This study concerns a nanobody, a single-domain antibody of 121 residues, aimed at an acyl carrier protein from Micromonospora, one of the small proteins that carry growing acyl chains during biosynthesis. Every structure and every outcome described here is a model's computed prediction; none has been tested at the bench. Residues are numbered sequentially along each chain shown.

Target sequence: MKEIVRGCMDSPSLDLQPDTDLWAAGITSMQVVRVMIAVEEEFEIELPEEVLTRETFTSVQAITQAVRELVAGESRVIGTSA

Starting design: QVQLVESGGGLVQAGGSLRLSCAASGFTGIVWRMEWYRQAPGKEREGVARIYSDGHGTRYADSVKGRFTISRDNAKNTVYLQMNSLKPEDTAVYYCNVRTWSEFQLSESYWGQGTQVTVSA

Computed backbone of the complex, before any changes:
């Protein structure tokens, strides 16, 4: 997750820790969109609307937890529809 | 005010081609996912194709793979569906769907009015 966020922010010098506040570090809505796309592609999941919150994108840790809960709880498939 | 304008539908013979367009305007969030859906009479709406706004990921329903191509024109904020080798089973109303996101409005989903595609045998 950390490397996905680093790549989307294009901030190679950023000291990115799991709890680094991404909004305070200057993440933009466009960069969050890039993270959302990269996560859906990398993990082959569909992010539901309820996780697409400002709070979810506050830190690498928050994003990681949202994805982990999604994969563990629903087997990542819409697969509930598959 | 958000506007999605679909066009390009019509009547075509089996084996023919159509190109659907969906012109999108008026969004306050960032478009990140664009999709085509279709609904035949008496059936549930089904996903047909998806493209992400960065142009990387595309996905297709198995029933249209190899025949349909989704594409995007970033400059015009328009999504296209090229439909080749059309079959009578492709007869449906085709809808575009656009998803946006911003930190203030969060995720929003918008639907077009639909365009009829009819494929005659």
């Amino acid at each position: 997750m950390k490397e996905i966020v680093r790549g989307c922010m294009d901030s190679p010098s950023l000291d990115l820790q799991p709890d680094t506040d991404l909004w305070a570090a200057g993440i933009t809505s466009m960069q969050v969109v890039r993270v959302m796309i990269a996560v859906e592609e990398e993990f082959e999941i569909e992010l539901p609307e309820e996780v697409l919150t400002r709070e979810t994108f506050t830190s690498v840790q928050a994003i990681t937890q949202a994805v982990r809960e999604l994969v563990a709880g629903e087997s990542r498939v819409i697969g509930t529809s598959a | 005010q958000v506007q999605l304008v679909e066009s390009g539908g019509g009547l075509v013979q089996a084996g023919g081609s159509l190109r659907l367009s969906c012109a999108a305007s008026g969004f306050t969030g960032i478009v990140w996912r664009m999709e085509w859906y279709r609904q035949a009479p008496g059936k549930e709406r089904e996903g047909v194709a998806r493209i992400y706004s960065d142009g990387h990921g595309t996905r297709y329903a198995d029933s249209v793979k190899g025949r349909f191509t989704i594409s995007r024109d970033n400059a015009k904020n328009t999504v296209y569906l090229q439909m080749n080798s059309l079959k009578p089973e492709d007869t449906a109303v085709y809808y575009c769907n656009v998803r946006t996101w911003s930190e203030f409005q969060l995720s929003e989903s918008y639907w077009g009015q639909g365009t009829q595609v009819t494929v005659s045998a």

How does the starting design sit? Its three binding loops, CDR1 to CDR3, lie over target helices and the loops beside them. In CDR1, the binder's Ile30 touches the target's Ser29, Met30 and Val33, Trp32 covers Val33, Met36, Ile37, Glu40 and Leu52, and Arg33 forms a salt bridge with Glu40. In CDR2, Arg50 pairs with the target's Glu46, Tyr52 rests on Ile37, Glu40 and Glu41 and hydrogen-bonds to Glu40, and Asp54 meets Ile37 with its negative charge near that of Glu41. In CDR3, Trp101 fills a pocket lined by the target's Trp23, Ser29, Val32, Val33, Met36 and Leu52. Nearby, Glu103 forms a salt bridge with Arg54, Leu106 touches Thr53, and Ser107 meets Glu49 and Leu52. In each question below, substitutions are made on the best design so far, which at first is this one.

What happens when CDR2 takes Y52S and S53N while CDR3 takes L106Y? This mutant comes out behind in the prediction, so the starting design stays the best so far. Tyr52 touches the target's Ile37, Glu40 and Glu41 and hydrogen-bonds to Glu40; Ser52 keeps only Ile37. Residue 53 grazes Val33 and Ile37 either way, and Tyr106 loses Leu106's hold on Thr53 for a light brush with Leu52. A likely reason is that serine is too small to replace tyrosine's contacts, though three substitutions share the result.

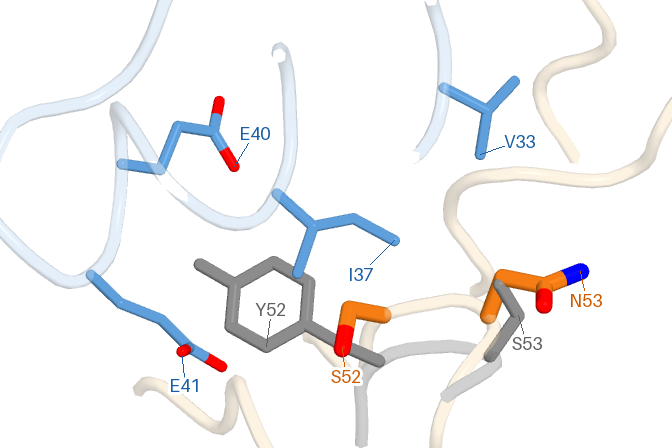
Y52S and S53N beside the target's Val33, Ile37, Glu40 and Glu41 (blue), with the old side chains in gray and the new ones in orange. Throughout, dashed lines are the polar contacts of just the one model drawn; the discussion ignores those that don't recur across predictions.

What if two CDR3 residues change together, E103W and S107R? Binding is predicted to diminish, and neither substitution is kept. Glu103 makes a salt bridge with the target's Arg54, touches Trp23 and offers a backbone hydrogen bond to Ser29. Trp103 only skims those three residues, and Arg107 loses Ser107's contacts with Glu49 and Leu52. Tryptophan has no negative charge to offer Arg54, which may be part of the loss.

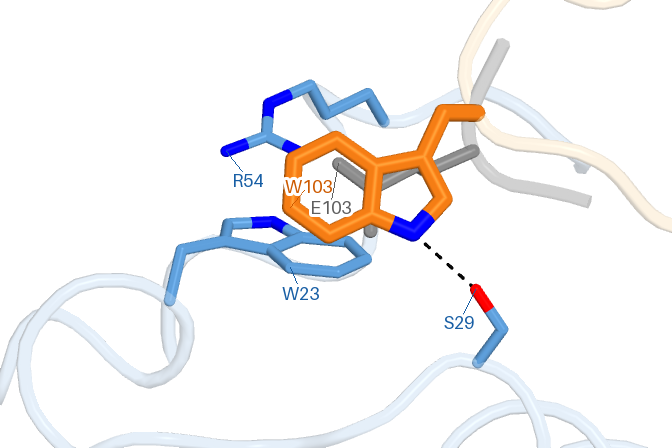
E103W beside the target's Trp23, Ser29 and Arg54.

How does the best design so far respond to R50Y in CDR2 combined with L106P in CDR3? Predicted affinity stays about level, and the best design so far is unchanged. Arg50 both touches the target's Glu46 and pairs with its charge; Tyr50 keeps the touch but not the salt bridge. Pro106 has no steady contact, where Leu106 meets Thr53. The binder's Trp32 also lets go of Ile37, and Gly57 loses its backbone hydrogen bond to Glu41. The contacts alone do not explain why so many losses cost so little.

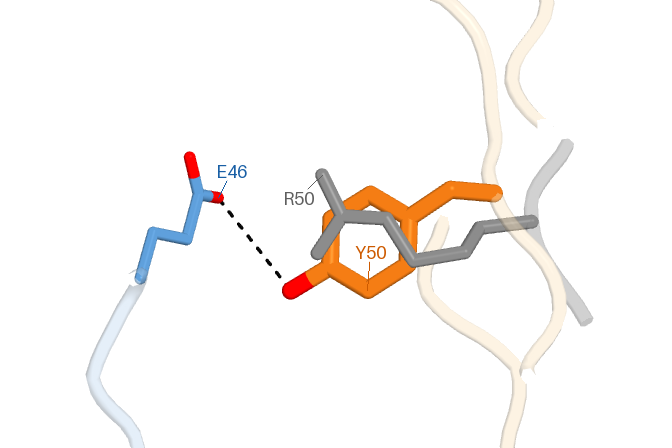
R50Y beside the target's Glu46.

Can Y52H in CDR2, made with S102P in CDR3, change the picture? There is no clear predicted change, so Tyr52 and Ser102 remain. His52 still touches the target's Ile37 and Glu41, and it hydrogen-bonds to both Glu40 and Glu41. Residue 102 matters little to the contacts: serine only grazes Ser29, and proline reaches nothing steadily. Elsewhere the binder's Trp101 gains Thr53 and Phe57 but loses its hydrogen bond to the backbone of Leu52. Histidine, like tyrosine, is an aromatic ring that can hydrogen-bond, which may be why the swap is tolerated.

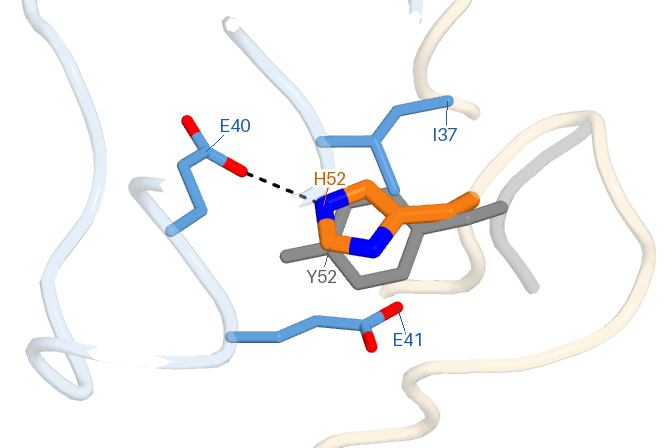
Y52H beside the target's Ile37, Glu40 and Glu41.

What do V48I, in the framework, and R99M, in CDR3, do together? The mutant comes out ahead in the prediction, and both substitutions are carried forward. Ile48 gains a light touch on the target's Ile78, where Val48 has no steady contact. Arg99 passes loosely by Leu47 and Glu49; Met99 settles against Glu49. The binder's Trp101 also reaches Thr53 and Phe57. There is a price: Arg50's salt bridge with Glu46 and Trp101's bond to the backbone of Leu52 disappear. Added nonpolar contact plausibly outweighs these losses, but the two substitutions cannot be credited separately.

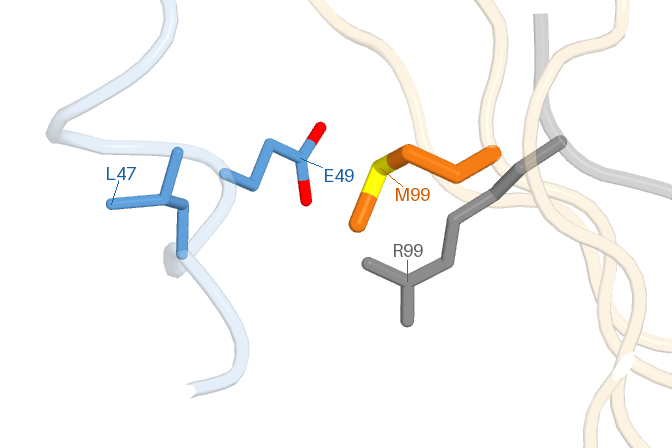
R99M beside the target's Leu47 and Glu49.

What follows from R50L and Y52N, both in CDR2? Predicted affinity falls sharply, and the best design so far keeps Arg50 and Tyr52. Leu50 actually sits more firmly against the target's Glu46 and Ile78 than Arg50, which touches that area lightly. Asn52, however, only skims Ile37 and Glu40, losing tyrosine's hydrogen bond and broad contact. The binder's Trp32 and Arg33 also lose contacts with Ile37 and Glu40. Asparagine's small, non-aromatic side chain probably cannot stand in for tyrosine, although R50L may contribute.

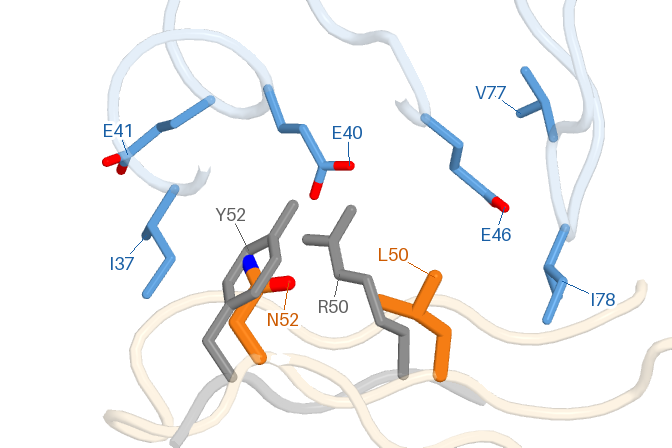
Y52N and R50L beside the target's Ile37, Glu40, Glu41, Glu46, Val77 and Ile78.

Suppose CDR2 takes R50A and D54Q, and CDR3 takes S109Y: how does the mutant fare? It falls far behind in the prediction, and all three substitutions are dropped. Before the change, Arg50 and Asp54 touch the target only lightly, at Glu46, Val77 and Ile78 and at Ile37 respectively, while Ser109 gives a backbone hydrogen bond to Glu49. Afterwards the model cannot place the binder with any assurance, so the new contacts cannot be read and no single substitution can be blamed.

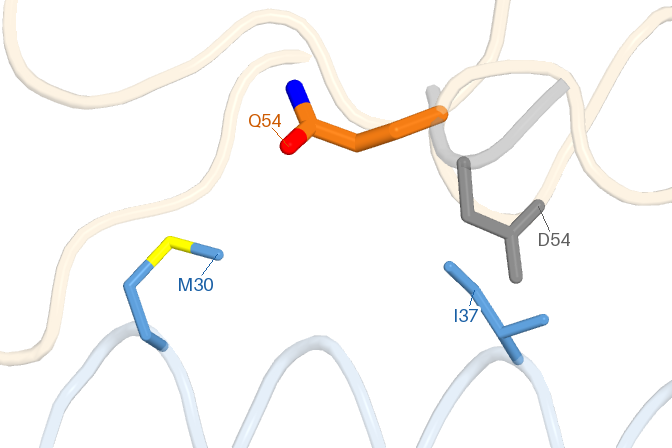
D54Q near the target's Met30 and Ile37, with the variant laid onto the earlier design's pose.

What is the effect of changing three CDR3 residues at once, E103D, L106G and S109L? This mutant is predicted to boost binding, and all three substitutions join the best design so far. There, Glu103 no longer has a steady contact; Asp103 touches the target's Trp23 and Ser29, hydrogen-bonds to Ser29 and makes a backbone hydrogen bond to Arg54. Gly106 stays as loosely placed near Leu52 and Thr53 as Leu106, and residue 109 keeps its backbone bond to Glu49. The binder's Phe104 now lies against Arg54, while Gln105 gives up its contacts there and at Trp23. Aspartate keeps the negative charge on a shorter side chain, which may fit this spot better, but the three substitutions are not separated.

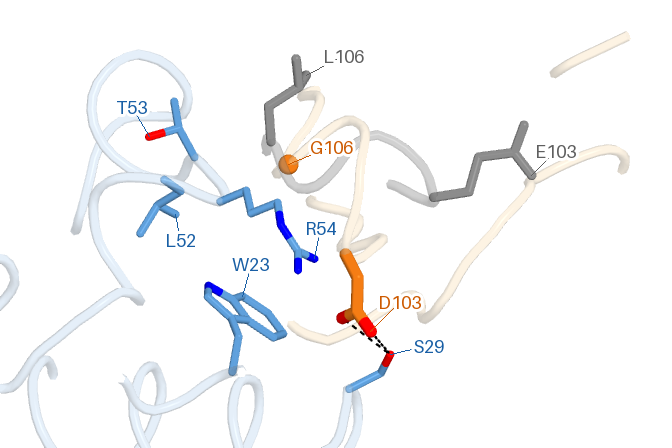
E103D and L106G near the target's Trp23, Ser29, Leu52, Thr53 and Arg54, with the old binder laid onto the new pose.

How do I30A in CDR1, D54I in CDR2 and M99N in CDR3 balance out? Predicted affinity is essentially unmoved, and none of the three is kept. Ala30 loses Ile30's contacts with the target's Ser29, Met30 and Val33. Ile54, by contrast, sits firmly on Ile37, which Asp54 only grazes, and Asn99 trades methionine's contact with Glu49 for a hydrogen bond to it. Gains and losses may simply offset one another, since alanine is too short to replace isoleucine while Ile54 adds nonpolar contact.

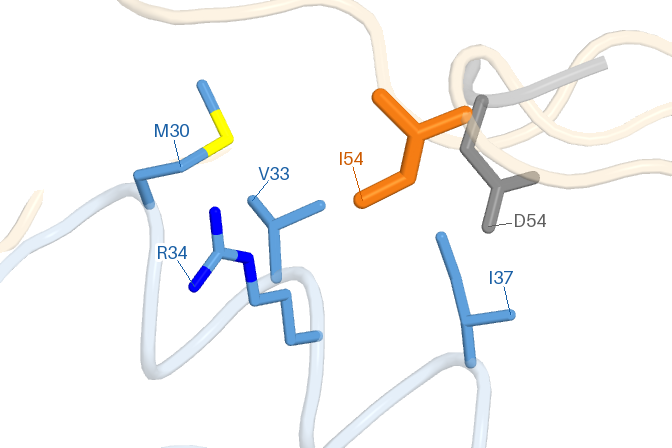
D54I beside the target's Met30, Val33, Arg34 and Ile37.

What does CDR3 gain or lose with F104Q and L109Y? The mutant comes out behind in the prediction, and Phe104 and Leu109 stay. Gln104 only brushes the target's Arg54, where Phe104 rests against it. Tyr109 keeps the backbone hydrogen bond to Glu49 and adds side-chain contact, yet the binder's Ser107 loses its own contact with Glu49. A plausible reason is the loss of the aromatic ring beside the positively charged Arg54, though L109Y may share the blame.

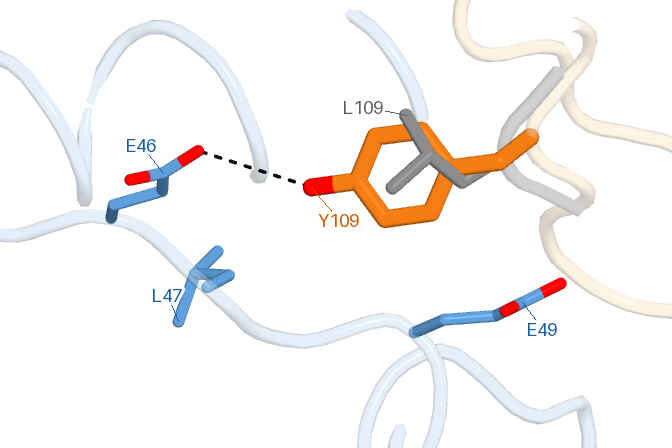
L109Y beside the target's Glu46, Leu47 and Glu49.

What if G47T in the framework is joined by S107F and E108F in CDR3? Predicted affinity drops heavily, and the best design so far does not change. Phe107 still touches the target's Glu49 and Leu52, but the paired backbone hydrogen bonding between Ser107 and Leu52 is gone. Thr47 and Phe108 lose the light touches of Gly47 on Ile78 and Glu108 on Glu49. The binder's Arg33 does gain a salt bridge with Glu46. Phenylalanine's bulk may disturb the close backbone pairing at 107, but the combination does not prove it.

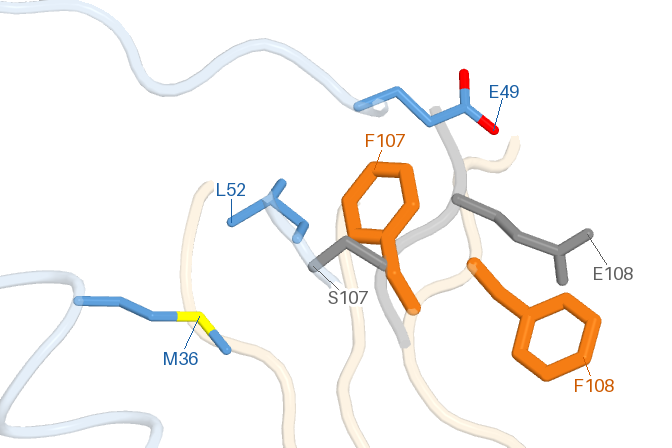
S107F and E108F beside the target's Met36, Glu49 and Leu52.

How does the design change with G29A in CDR1 and D54Y in CDR2? It comes out ahead in the prediction, and both substitutions are carried forward. Residue 29 has no steady target contact before or after. At position 54, Asp54's faint touch on the target's Ile37 becomes Tyr54's firm contact with Met30, Val33 and Ile37. Replacing a small charged group with a large aromatic one suits this nonpolar patch, so position 54 is the likelier source of the gain, though G29A is not tested alone.

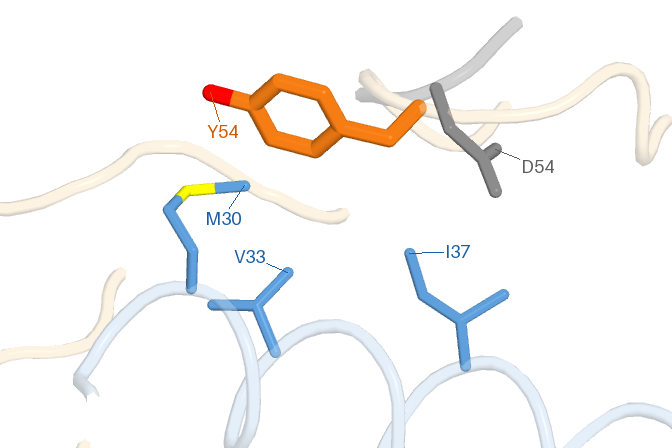
D54Y beside the target's Met30, Val33 and Ile37.

What do F104L and L109F do in CDR3? The mutant is far behind in the prediction, so Phe104 and Leu109 stay once more. Leu104 loses the contact Phe104 makes with the target's Arg54. Phe109 still touches Glu49, but the backbone hydrogen bond from residue 109 is lost. The binder's Arg50 regains a salt bridge with Glu46, while Arg59 loses one with Glu44. Leucine is greasy but not aromatic, so it may be a poor partner for Arg54; the change at 109 may matter as well.

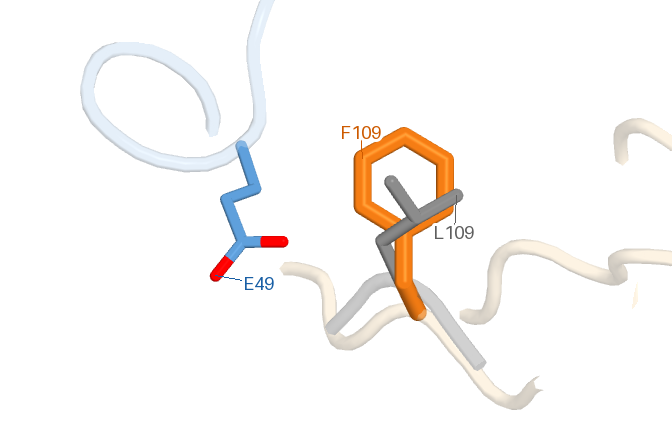
L109F beside the target's Glu49.

What happens when I48V in the framework meets G106N and S107R in CDR3? Binding is predicted to diminish greatly, and all three substitutions are rejected. The binder takes up a different pose altogether. Val48 and Asn106 have no steady contacts, and Arg107 merely grazes the target's Glu49, where Ser107 shares backbone hydrogen bonds with Leu52. Arginine's size may make that backbone pairing harder to keep, but a shifted pose prevents a residue-by-residue account.

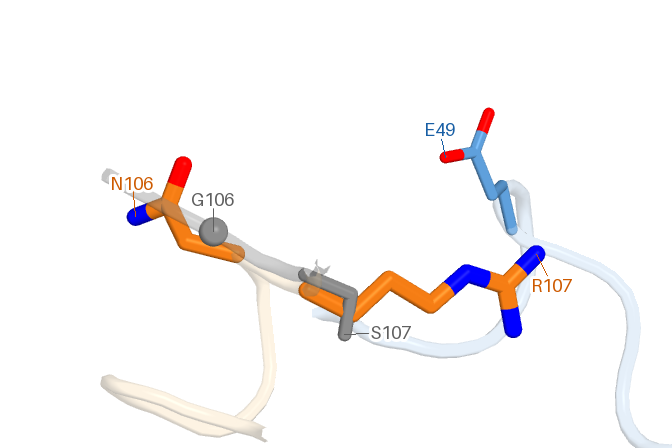
S107R and G106N near the target's Glu49, with the old binder laid onto the new pose.

Where do R50H and Y52M in CDR2, with L109W in CDR3, leave the design? Far behind in the prediction, and the best design so far stands. It has Tyr52 on the target's Ile37, Glu40 and Glu41, with a hydrogen bond to Glu40, and Leu109 holding Glu49 through both side chain and backbone. For the mutant, the model gives no placement worth trusting. Methionine cannot replace tyrosine's hydrogen bond in the same way, but how much that matters here remains open.

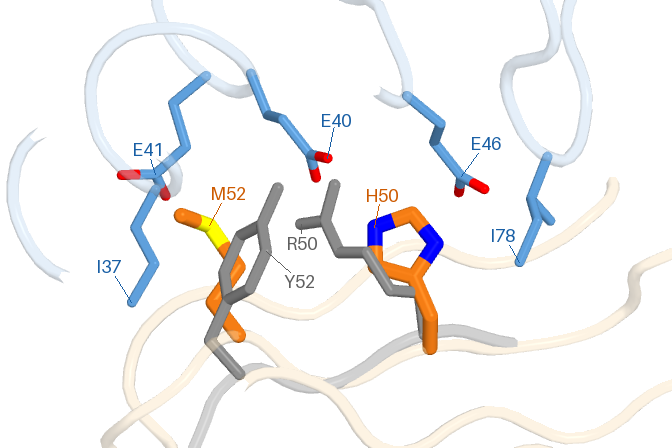
Y52M and R50H near the target's Ile37, Glu40, Glu41, Glu46 and Ile78, with the variant laid onto the earlier design's pose.

Can isoleucine serve at three places at once, through Y52I and Y54I in CDR2 and D103I in CDR3? Predicted affinity falls by a large margin, and none is kept. Ile54 holds the same target residues as Tyr54: Met30, Val33 and Ile37. Ile52 keeps Ile37 but loses Glu40 and Glu41, and Ile103 still touches Trp23 and Ser29 without the hydrogen bonds to Ser29 and Arg54. The likely trouble is lost polar contact at 52 and 103, where isoleucine's side chain cannot hydrogen-bond.

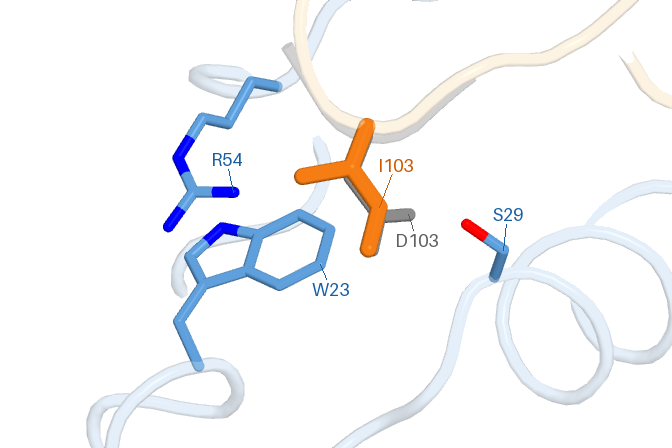
D103I beside the target's Trp23, Ser29 and Arg54.

What does CDR3 make of M99R with G106L? The prediction shows little difference, and the best design so far is retained. Arg99 forms a salt bridge with the target's Glu49 and still touches Leu52. Leu106 has no steady contact, against glycine's light ones. The binder's Arg33 and Arg50 both gain salt bridges with Glu46, but Trp101 loses Trp23 and Phe57. New charge pairs may be offset by this poorer nonpolar contact.

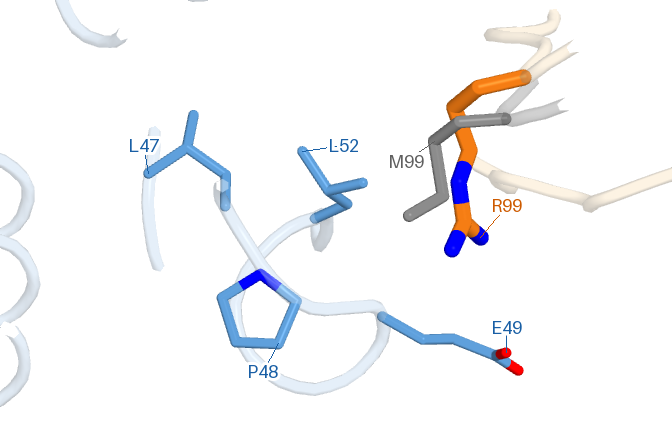
M99R beside the target's Leu47, Pro48, Glu49 and Leu52.

And what of I30L in CDR1 with S107D in CDR3? The mutant lands far behind in the prediction, and both substitutions are set aside. Leu30 touches the same target residues as Ile30: Ser29, Met30 and Val33. Asp107 keeps the backbone pairing with Leu52 but brings a negative charge close to Glu49. Repulsion between like charges is a plausible cause, though the binder's Arg59 also loses its salt bridge with Glu44.

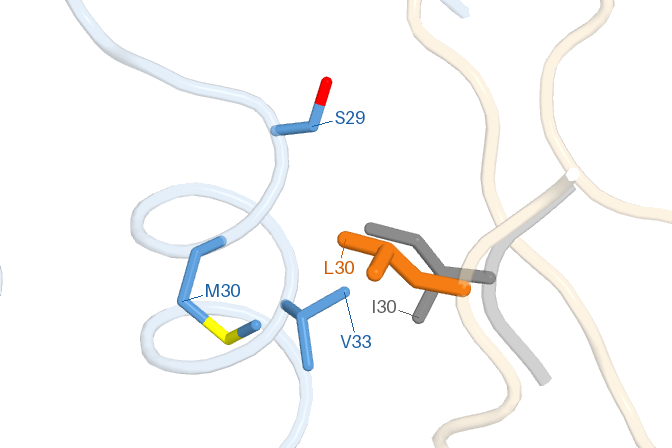
I30L beside the target's Ser29, Met30 and Val33.

Which design is best overall? It is the one reached with G29A and D54Y, which also carries V48I, R99M, E103D, L106G and S109L. It is predicted to bind far better than the starting design.

Best design: QVQLVESGGGLVQAGGSLRLSCAASGFTAIVWRMEWYRQAPGKEREGIARIYSYGHGTRYADSVKGRFTISRDNAKNTVYLQMNSLKPEDTAVYYCNVMTWSDFQGSELYWGQGTQVTVSA

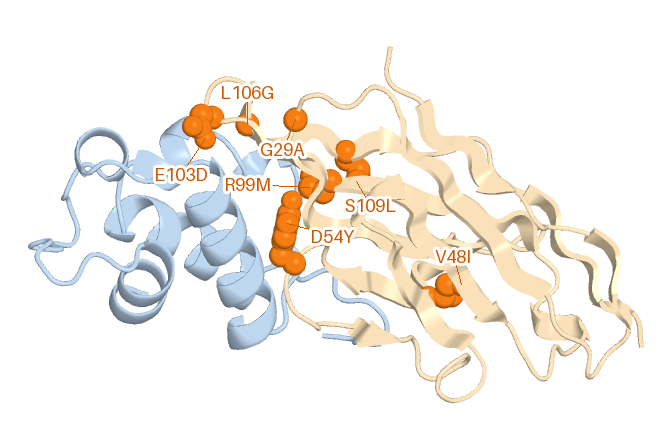
The whole final complex, with the target in pale blue, the binder in pale orange, and the side chains that differ from the start as orange spheres.

What, then, does this target want from a binder? The predictions favor broad nonpolar and aromatic contact over its helices, with polar groups placed at the edges. Trp32 and Trp101 supply much of that contact in the best design, though neither is ever substituted. Position 54 favors a large nonpolar or aromatic side chain over Met30, Val33 and Ile37; tyrosine appears in the improved design. Position 52 favors an aromatic side chain that can also hydrogen-bond near Glu40 and Glu41: histidine roughly holds level, while serine, asparagine, methionine and isoleucine all appear in weaker combinations.

The target's many glutamates suit positive partners, as Arg33 shows with Glu40 and Arg59 with Glu44. Arg50 is less clear, since tyrosine there costs nothing visible. At 103, a short acidic side chain serves Ser29 and Arg54 better than tryptophan or isoleucine appears to, and at 104 an aromatic ring beside Arg54 looks worth keeping. Position 99 is forgiving, with methionine, asparagine and arginine all finding Glu49.

What is best avoided? At 107, arginine, phenylalanine and aspartate all accompany losses, so small, uncharged serine is the safer choice beside Leu52 and Glu49. At 109, leucine accompanies a gain, while tyrosine, phenylalanine and tryptophan appear only in weaker mutants. Because every mutant here combines substitutions, these are leanings to test one at a time, not settled rules.